Biochemist: The target is an SSCRP protein from leotiomyceta, possibly a single domain of it, and the binder is a 66-residue minibinder.

Target sequence: MKTFTITTSLALLVATISAAPSSKRQFDVSVTFNGADGASYFQAFPADDSVQPITNPLSVSSISSPGGGFCSFFGADGSETVVIGDETSIVAPPQVQVSGSCQTE

Starting binder: SNMSAKQLAEMVIKNLLKKGVKVTKVEENDDGTLTFYDEDGDTVTVDKNLSFNRIFIEAYRKLYKQ

This is the structural model for those sequences.
């Protein structure tokens, strides 16, 4: 399957993209993952429903968002935690998180 | 891990309840969709092949009462 096209269209697309102001803006949600004894880490998630891996091995007890996003997180032991806007949601039972995704509110 | 449509629906229901939405019934339809019913009889129908986050958001936006 070959669609080449073609072509001239592609060249036009490149030109318009580079000449126009950026029409796409990626909004990131900076999410905090809280463990025991004050341990924590954060990771930014683009608000485009893409699934992002989480590789930090900390056992997470709760997940906090500053708002702007509708996020969900999946744990290694099967937890699924939803964080809506500016809130903290409990991970039960505490466990390592392995992926997450966010969308705009 | 591996999830059937039933497992996916159960996960959505559990999380909707945590956010104040009580689902009373879910039907798996022949066209590949799920219909969630709340305690007031309101419904939302979603494609079962969407991600958990997308299914949850669609159900929550439709069923959540301000």
């Amino acid at each position: 399957m070959k669609t080449f096209t073609i072509t001239t269209s592609l060249a036009l697309l490149v030109a318009t993209i580079s000449a126009a102001p950026s029409s796409k803006r990626q909004f990131d949600v900076s999410v905090t993952f809280n463990g025991a004894d004050g341990a924590s880490y954060f990771q930014a998630f683009p608000a485009d429903d893409s699934v992002q891996p989480i590789t930090n091995p900390l056992s997470v007890s709760s997940i906090s968002s500053p708002g702007g996003g509708f996020c969900s997180f999946f744990g290694a032991d099967g937890s699924e935690t939803v964080v809506i806007g500016d809130e903290t949601s409990i991970v039960a039972p505490p466990q390592v998180q392995v992926s997450g995704s966010c969308q705009t509110e | 891990s591996n999830m059937s449509a039933k497992q996916l629906a159960e996960m959505v229901i559990k999380n909707l309840l945590k956010k104040g939405v009580k689902v009373t019934k879910v039907e798996e339809n022949d066209d590949g969709t799920l219909t969630f019913y709340d305690e007031d009889g309101d419904t939302v129908t979603v494609d079962k092949n969407l991600s958990f986050n997308r299914i949850f958001i669609e159900a929550y936006r439709k069923l959540y009462k301000q």

Where is the site?

Structural biologist: Mostly on target strands, within the stretches F70 to F74, E80 to S89 and S101 to Q103, with D49 and E105 in loops. Every structure here is a model, so every effect on binding is a prediction, not a measurement.

Biochemist: Mutations are always in the binder, and each mutant is compared with the parent, the best design so far. What do F52Y and N53S do?

Structural biologist: The pair is inferior by the score. Both sit in helix 2, but neither the starting binder nor the mutant docks convincingly, so contacts offer no explanation.

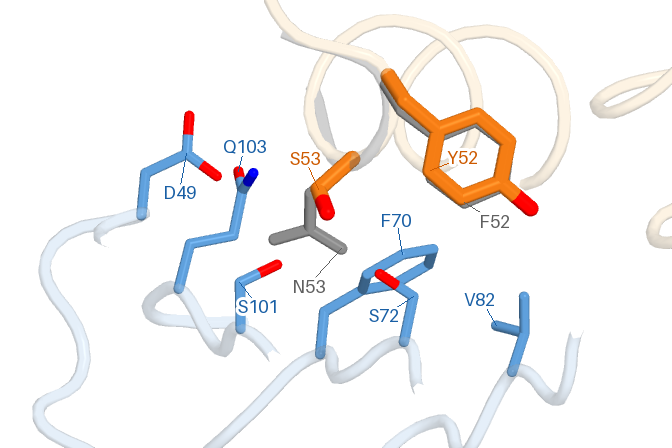
F52Y and N53S near target F70, S72 and V82, with the old binder overlaid on the new pose: old side chains gray, new ones orange, target residues blue. Only one of the repeated predictions is pictured each time, with dashes for its possible hydrogen bonds; the text goes by what most predictions agree on, which may be fewer bonds.

Biochemist: And F52P with I57L?

Structural biologist: That is computed to be unfavorable. Proline may disturb helix 2, though there is no reliable pose to check.

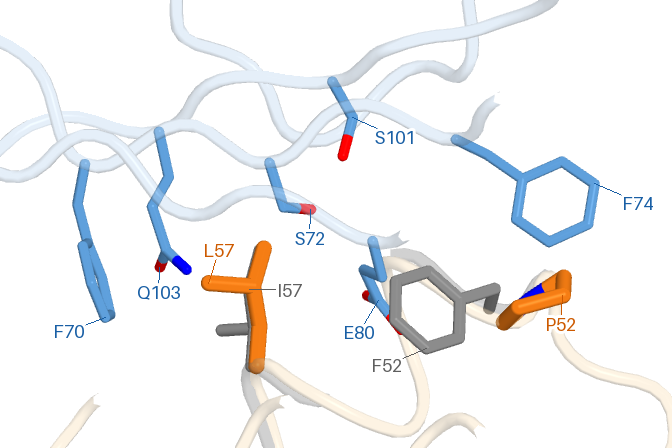
F52P and I57L, overlaid with the old binder near target F70, S72 and F74.

Biochemist: R61K alone?

Structural biologist: The score is essentially unchanged. Helix 2 keeps its positive charge, and the binder's placement stays uncertain.

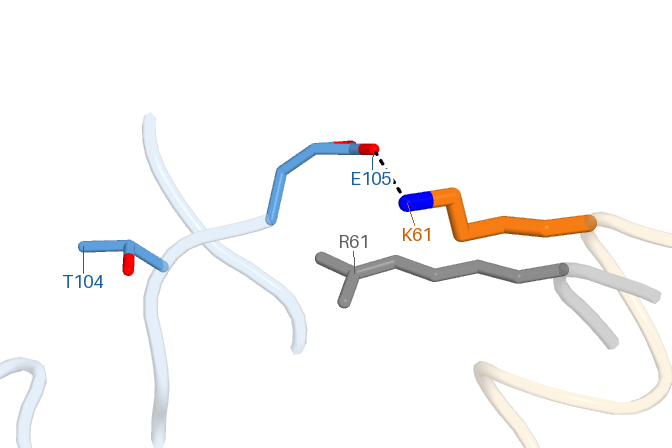
R61K beside target T104 and E105.

Biochemist: What about K19M, R54Q and R61L?

Structural biologist: They are predicted to destabilize the complex. Positive charges disappear from both helices, but without a dependable pose I can't single out a cause.

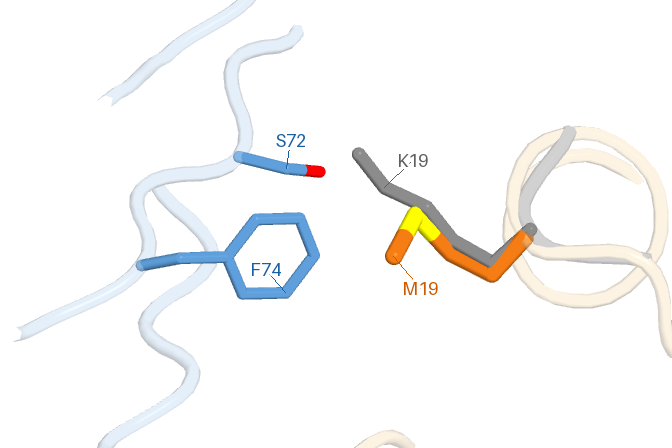
K19M, overlaid with the old binder near target S72 and F74.

Biochemist: N15Q, G32D and R54S?

Structural biologist: Computed to be about neutral. These changes to helix 1, strand 2 and helix 2 leave the docking unresolved, so the starting binder remains the parent.

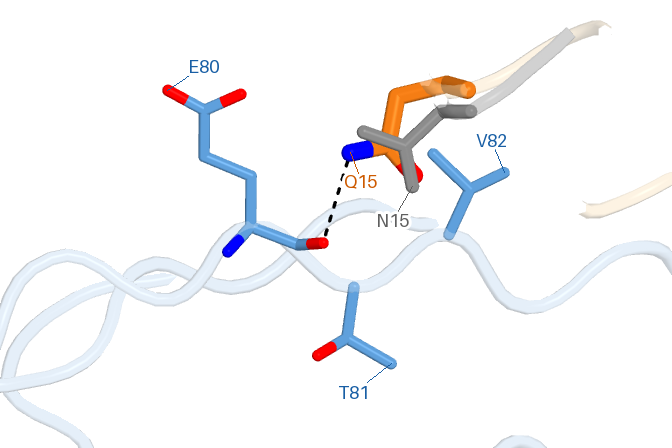
N15Q near target E80, T81 and V82.

Biochemist: How does N53L fare?

Structural biologist: It is predicted to stabilize the complex, and it becomes the parent. The binder now has a credible pose, with L53 in helix 2 resting against target F70, C71, S72 and C102. Leucine probably suits this largely nonpolar patch because, unlike asparagine, it can be buried without needing hydrogen-bond partners.

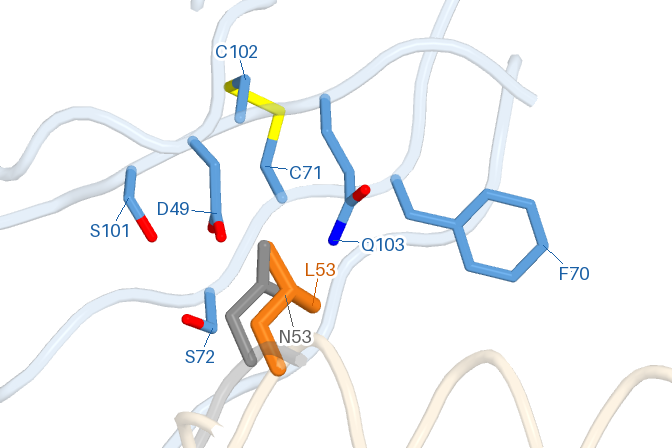
N53L among target F70, C71, S72 and C102.

Biochemist: Adding R54T and R61K?

Structural biologist: This mutant is superior by the score, and both mutations carry forward. R54 hydrogen-bonds to target Q103, whereas T54 bonds to both Q103 and D49. R61 grazes target F70, T104 and E105, and K61 only E105. The pose shifts, and binder S51 also gains a hydrogen bond to D49. A short hydroxyl side chain may suit this polar edge, but the mutations' effects can't be separated.

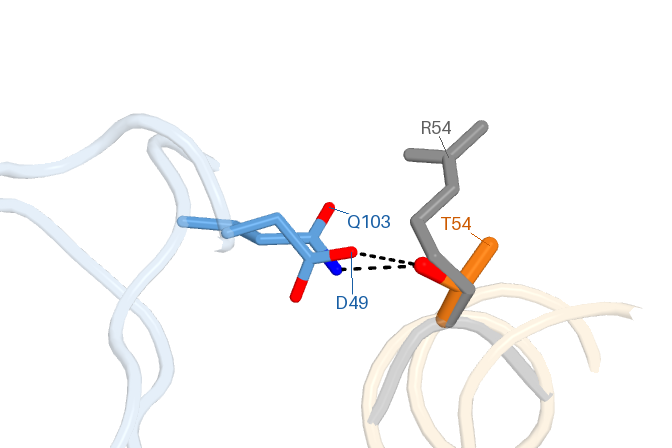
R54T beside target D49 and Q103, with the old binder overlaid on the new pose.

Biochemist: What happens with E27D, F52E and L53F?

Structural biologist: They are computed to be strongly unfavorable, and the defined pose is lost. In the parent, E27 in strand 1 lies against target K2, F52 covers target S72, F74 and V82, and L53 occupies its patch. Burying glutamate at 52 would be costly, and phenylalanine may not fit at 53.

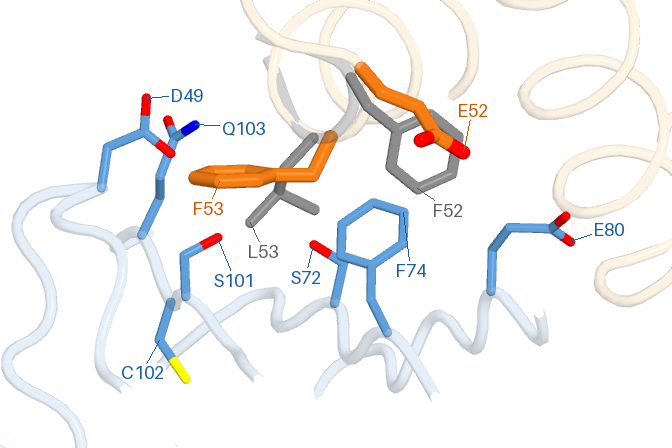
F52E and L53F, overlaid on the parent's pose near target S72, F74 and C102.

Biochemist: K6S, A59V and Y64K?

Structural biologist: The score hardly moves, so the parent stays. The pose shifts and position 6 in helix 1 loses its packing on target F4, which suggests that contact is dispensable. Positions 59 and 64 have no consistent target contact before or after.

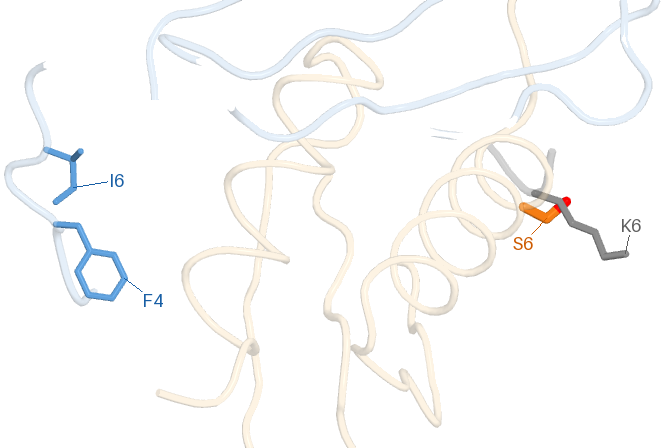
K6S near target F4 and I6.

Biochemist: K25L, N29Y and Y60K?

Structural biologist: Far inferior by the score, with no trustworthy pose. In the parent's strand 1, K25 makes no lasting target contact and N29 only brushes target K2. Y60, in helix 2, packs against target F70 and I84, so losing its ring is the likeliest cause.

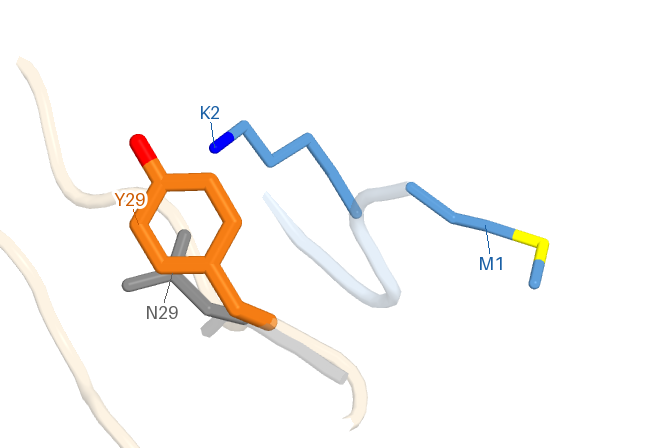
N29Y, overlaid on the parent's pose near target M1 and K2.

Biochemist: And V26I, T54L and Y60I?

Structural biologist: These are predicted to destabilize the complex greatly, leaving the docking uncertain. V26 only skims target F4. Leucine can't make T54's hydrogen bonds to target D49 and Q103, and isoleucine, though nonpolar, lacks the broad ring Y60 lays on target F70 and I84. Either loss could matter.

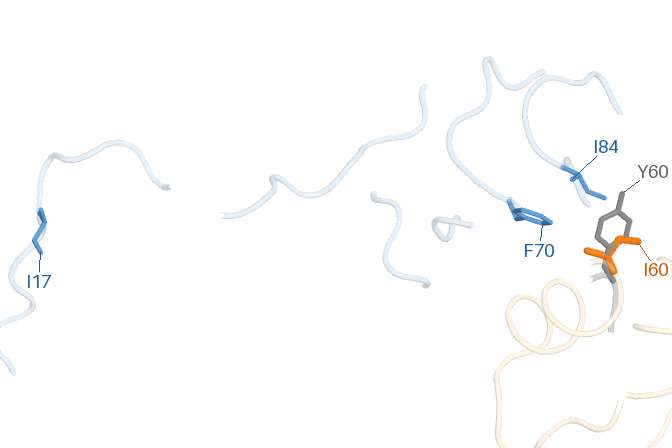
Y60I near target F70 and I84.

Biochemist: What of L17K with K19F in helix 1?

Structural biologist: The pair is computed to be highly unfavorable, and no clear pose survives. L17 has no regular target contact, though it may support the fold. The parent's K19 packs along target V82 and I84, hydrogen-bonds to the V82 backbone and S89, and forms a salt bridge with E87. Phenylalanine could imitate only the packing.

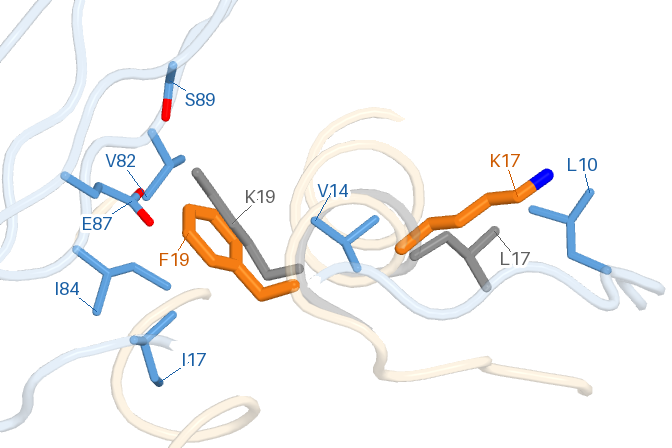
L17K and K19F, overlaid on the parent's pose near target V82, I84, E87 and S89.

Biochemist: I13F, N15Q and K61R?

Structural biologist: Inferior by the score, despite new contacts. F13 reaches target T8, where I13 had no steady partner. Q15 keeps N15's packing on target V82 and adds packing and a backbone hydrogen bond at E80. R61 turns a glancing touch on target E105 into packing, a salt bridge and a backbone hydrogen bond. However, binder K14 loses its salt bridge to E80, and L53 comes off target S72. Those losses may outweigh the gains.

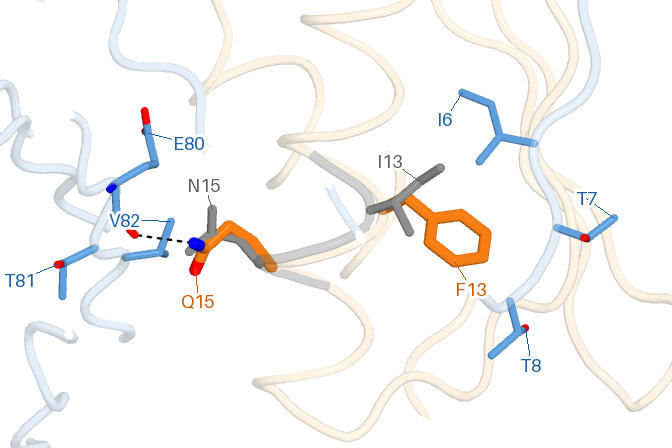
I13F and N15Q near target T8, E80 and V82.

Biochemist: G20Y with F52T?

Structural biologist: A large destabilization is predicted, and the pose becomes unreliable. Threonine is probably too small to replace F52 against target S72, F74 and V82. G20 makes no stable target contact, but its loop may need glycine's flexibility.

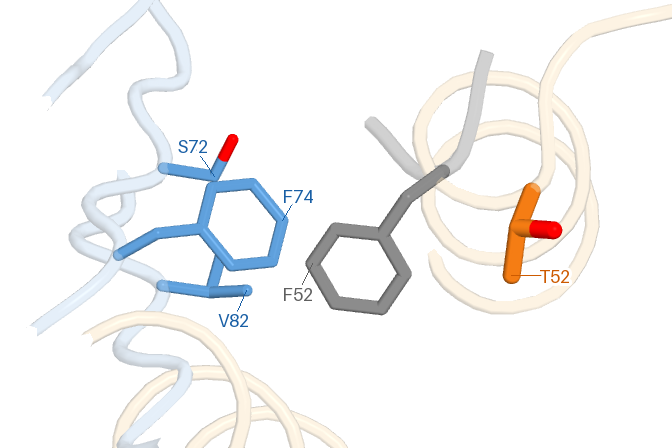
F52T, overlaid on the parent's pose near target S72, F74 and V82.

Biochemist: How about A9G, E10K and E58K?

Structural biologist: This mutant is far superior by the score and becomes the parent. The pose shifts. In helix 1, A9's packing on target F4 and E10's faint touch on target I6 both vanish, while position 58 in helix 2 has no steady contact either way. The contacts don't explain the gain. Added positive charge might complement the acidic site, but that is conjecture.

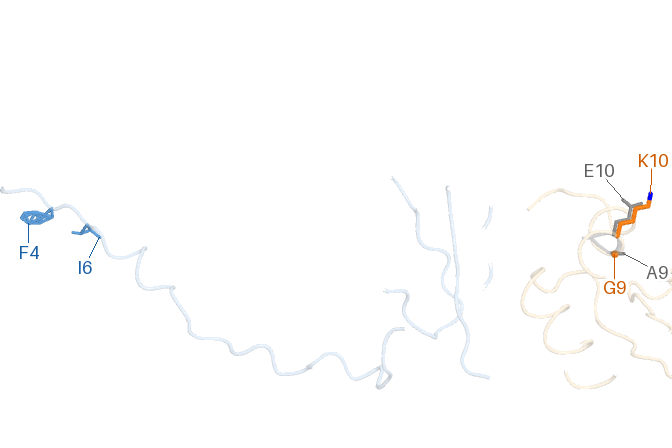
A9G and E10K near target F4 and I6.

Biochemist: K14A and S51Y?

Structural biologist: Together they are computed to be very unfavorable, with no convincing pose. Alanine gives up K14's packing and salt bridge with target E80. S51, in a loop, just grazes target Q103, and tyrosine could crowd that spot.

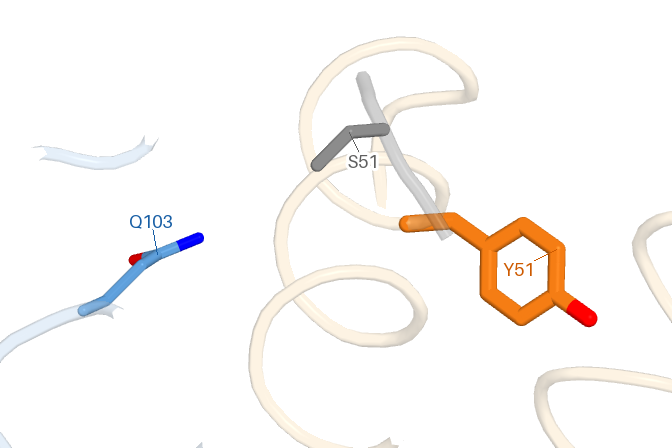
S51Y, overlaid on the parent's pose beside target Q103.

Biochemist: M11L, K19N and F56Y?

Structural biologist: By the score they are much inferior, and the docking is again unresolved. In the parent, M11 lies on target F74 and E80, and F56 on target F70, V82 and I84. Leucine changes the shape at 11, tyrosine brings a hydroxyl to a greasy surface, and asparagine lacks K19's reach and charge for target E87. Any of these could contribute.

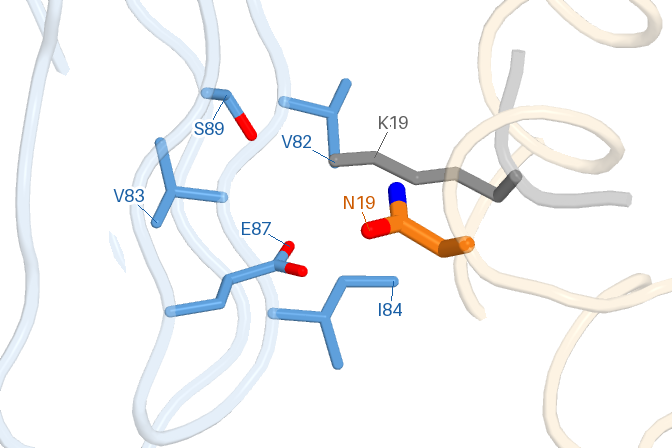
K19N near target V82, I84, E87 and S89.

Biochemist: And L53M?

Structural biologist: It is predicted to destabilize the complex severely, with loss of the defined pose. L53 nestles against target F70, C71, S72, C102 and Q103. Methionine is also hydrophobic, so the patch seems to need leucine's compact, branched shape as well.

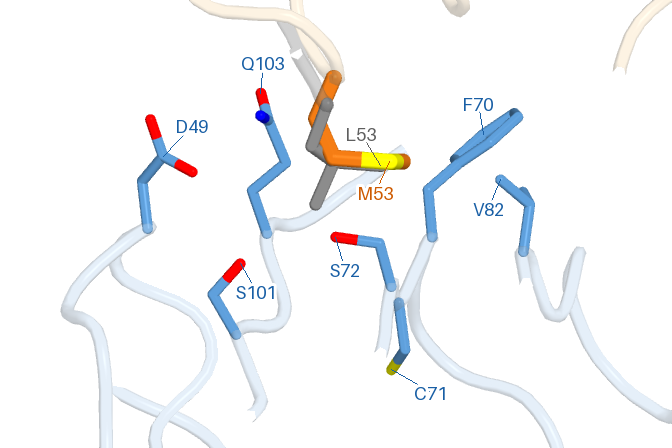
L53M among target F70, C71, S72 and Q103.

Biochemist: Which design is best overall?

Structural biologist: The one carrying A9G, E10K, N53L, R54T, E58K and R61K. It is far superior to the start by the score, and its interface is modeled with confidence.

Final binder: SNMSAKQLGKMVIKNLLKKGVKVTKVEENDDGTLTFYDEDGDTVTVDKNLSFLTIFIKAYKKLYKQ

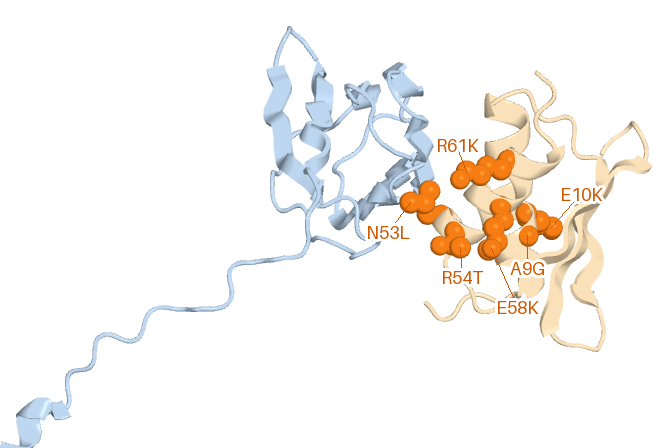
The final complex, with the target pale blue, the binder pale orange and side chains that differ from the start as orange spheres.

Biochemist: So what does this target want from a binder?

Structural biologist: The predictions favor a hydrophobic face on helix 2: leucine at 53, aromatic rings at 52, 56 and 60, and I57, together covering target F70, F74, V82 and I84. Beside it, T54 offers a small hydrogen-bonding group to target Q103. Helix 1 supplies M11 and N15 for packing, and long, positive side chains at 14 and 19 for target E80 and E87.

They disfavor replacing L53, even with methionine, as well as losing the rings at 52 and 60, removing those lysines, or adding peripheral contacts at the expense of central ones. Only position 53 is isolated among these interface choices; the rest is inferred from contacts and combined mutations.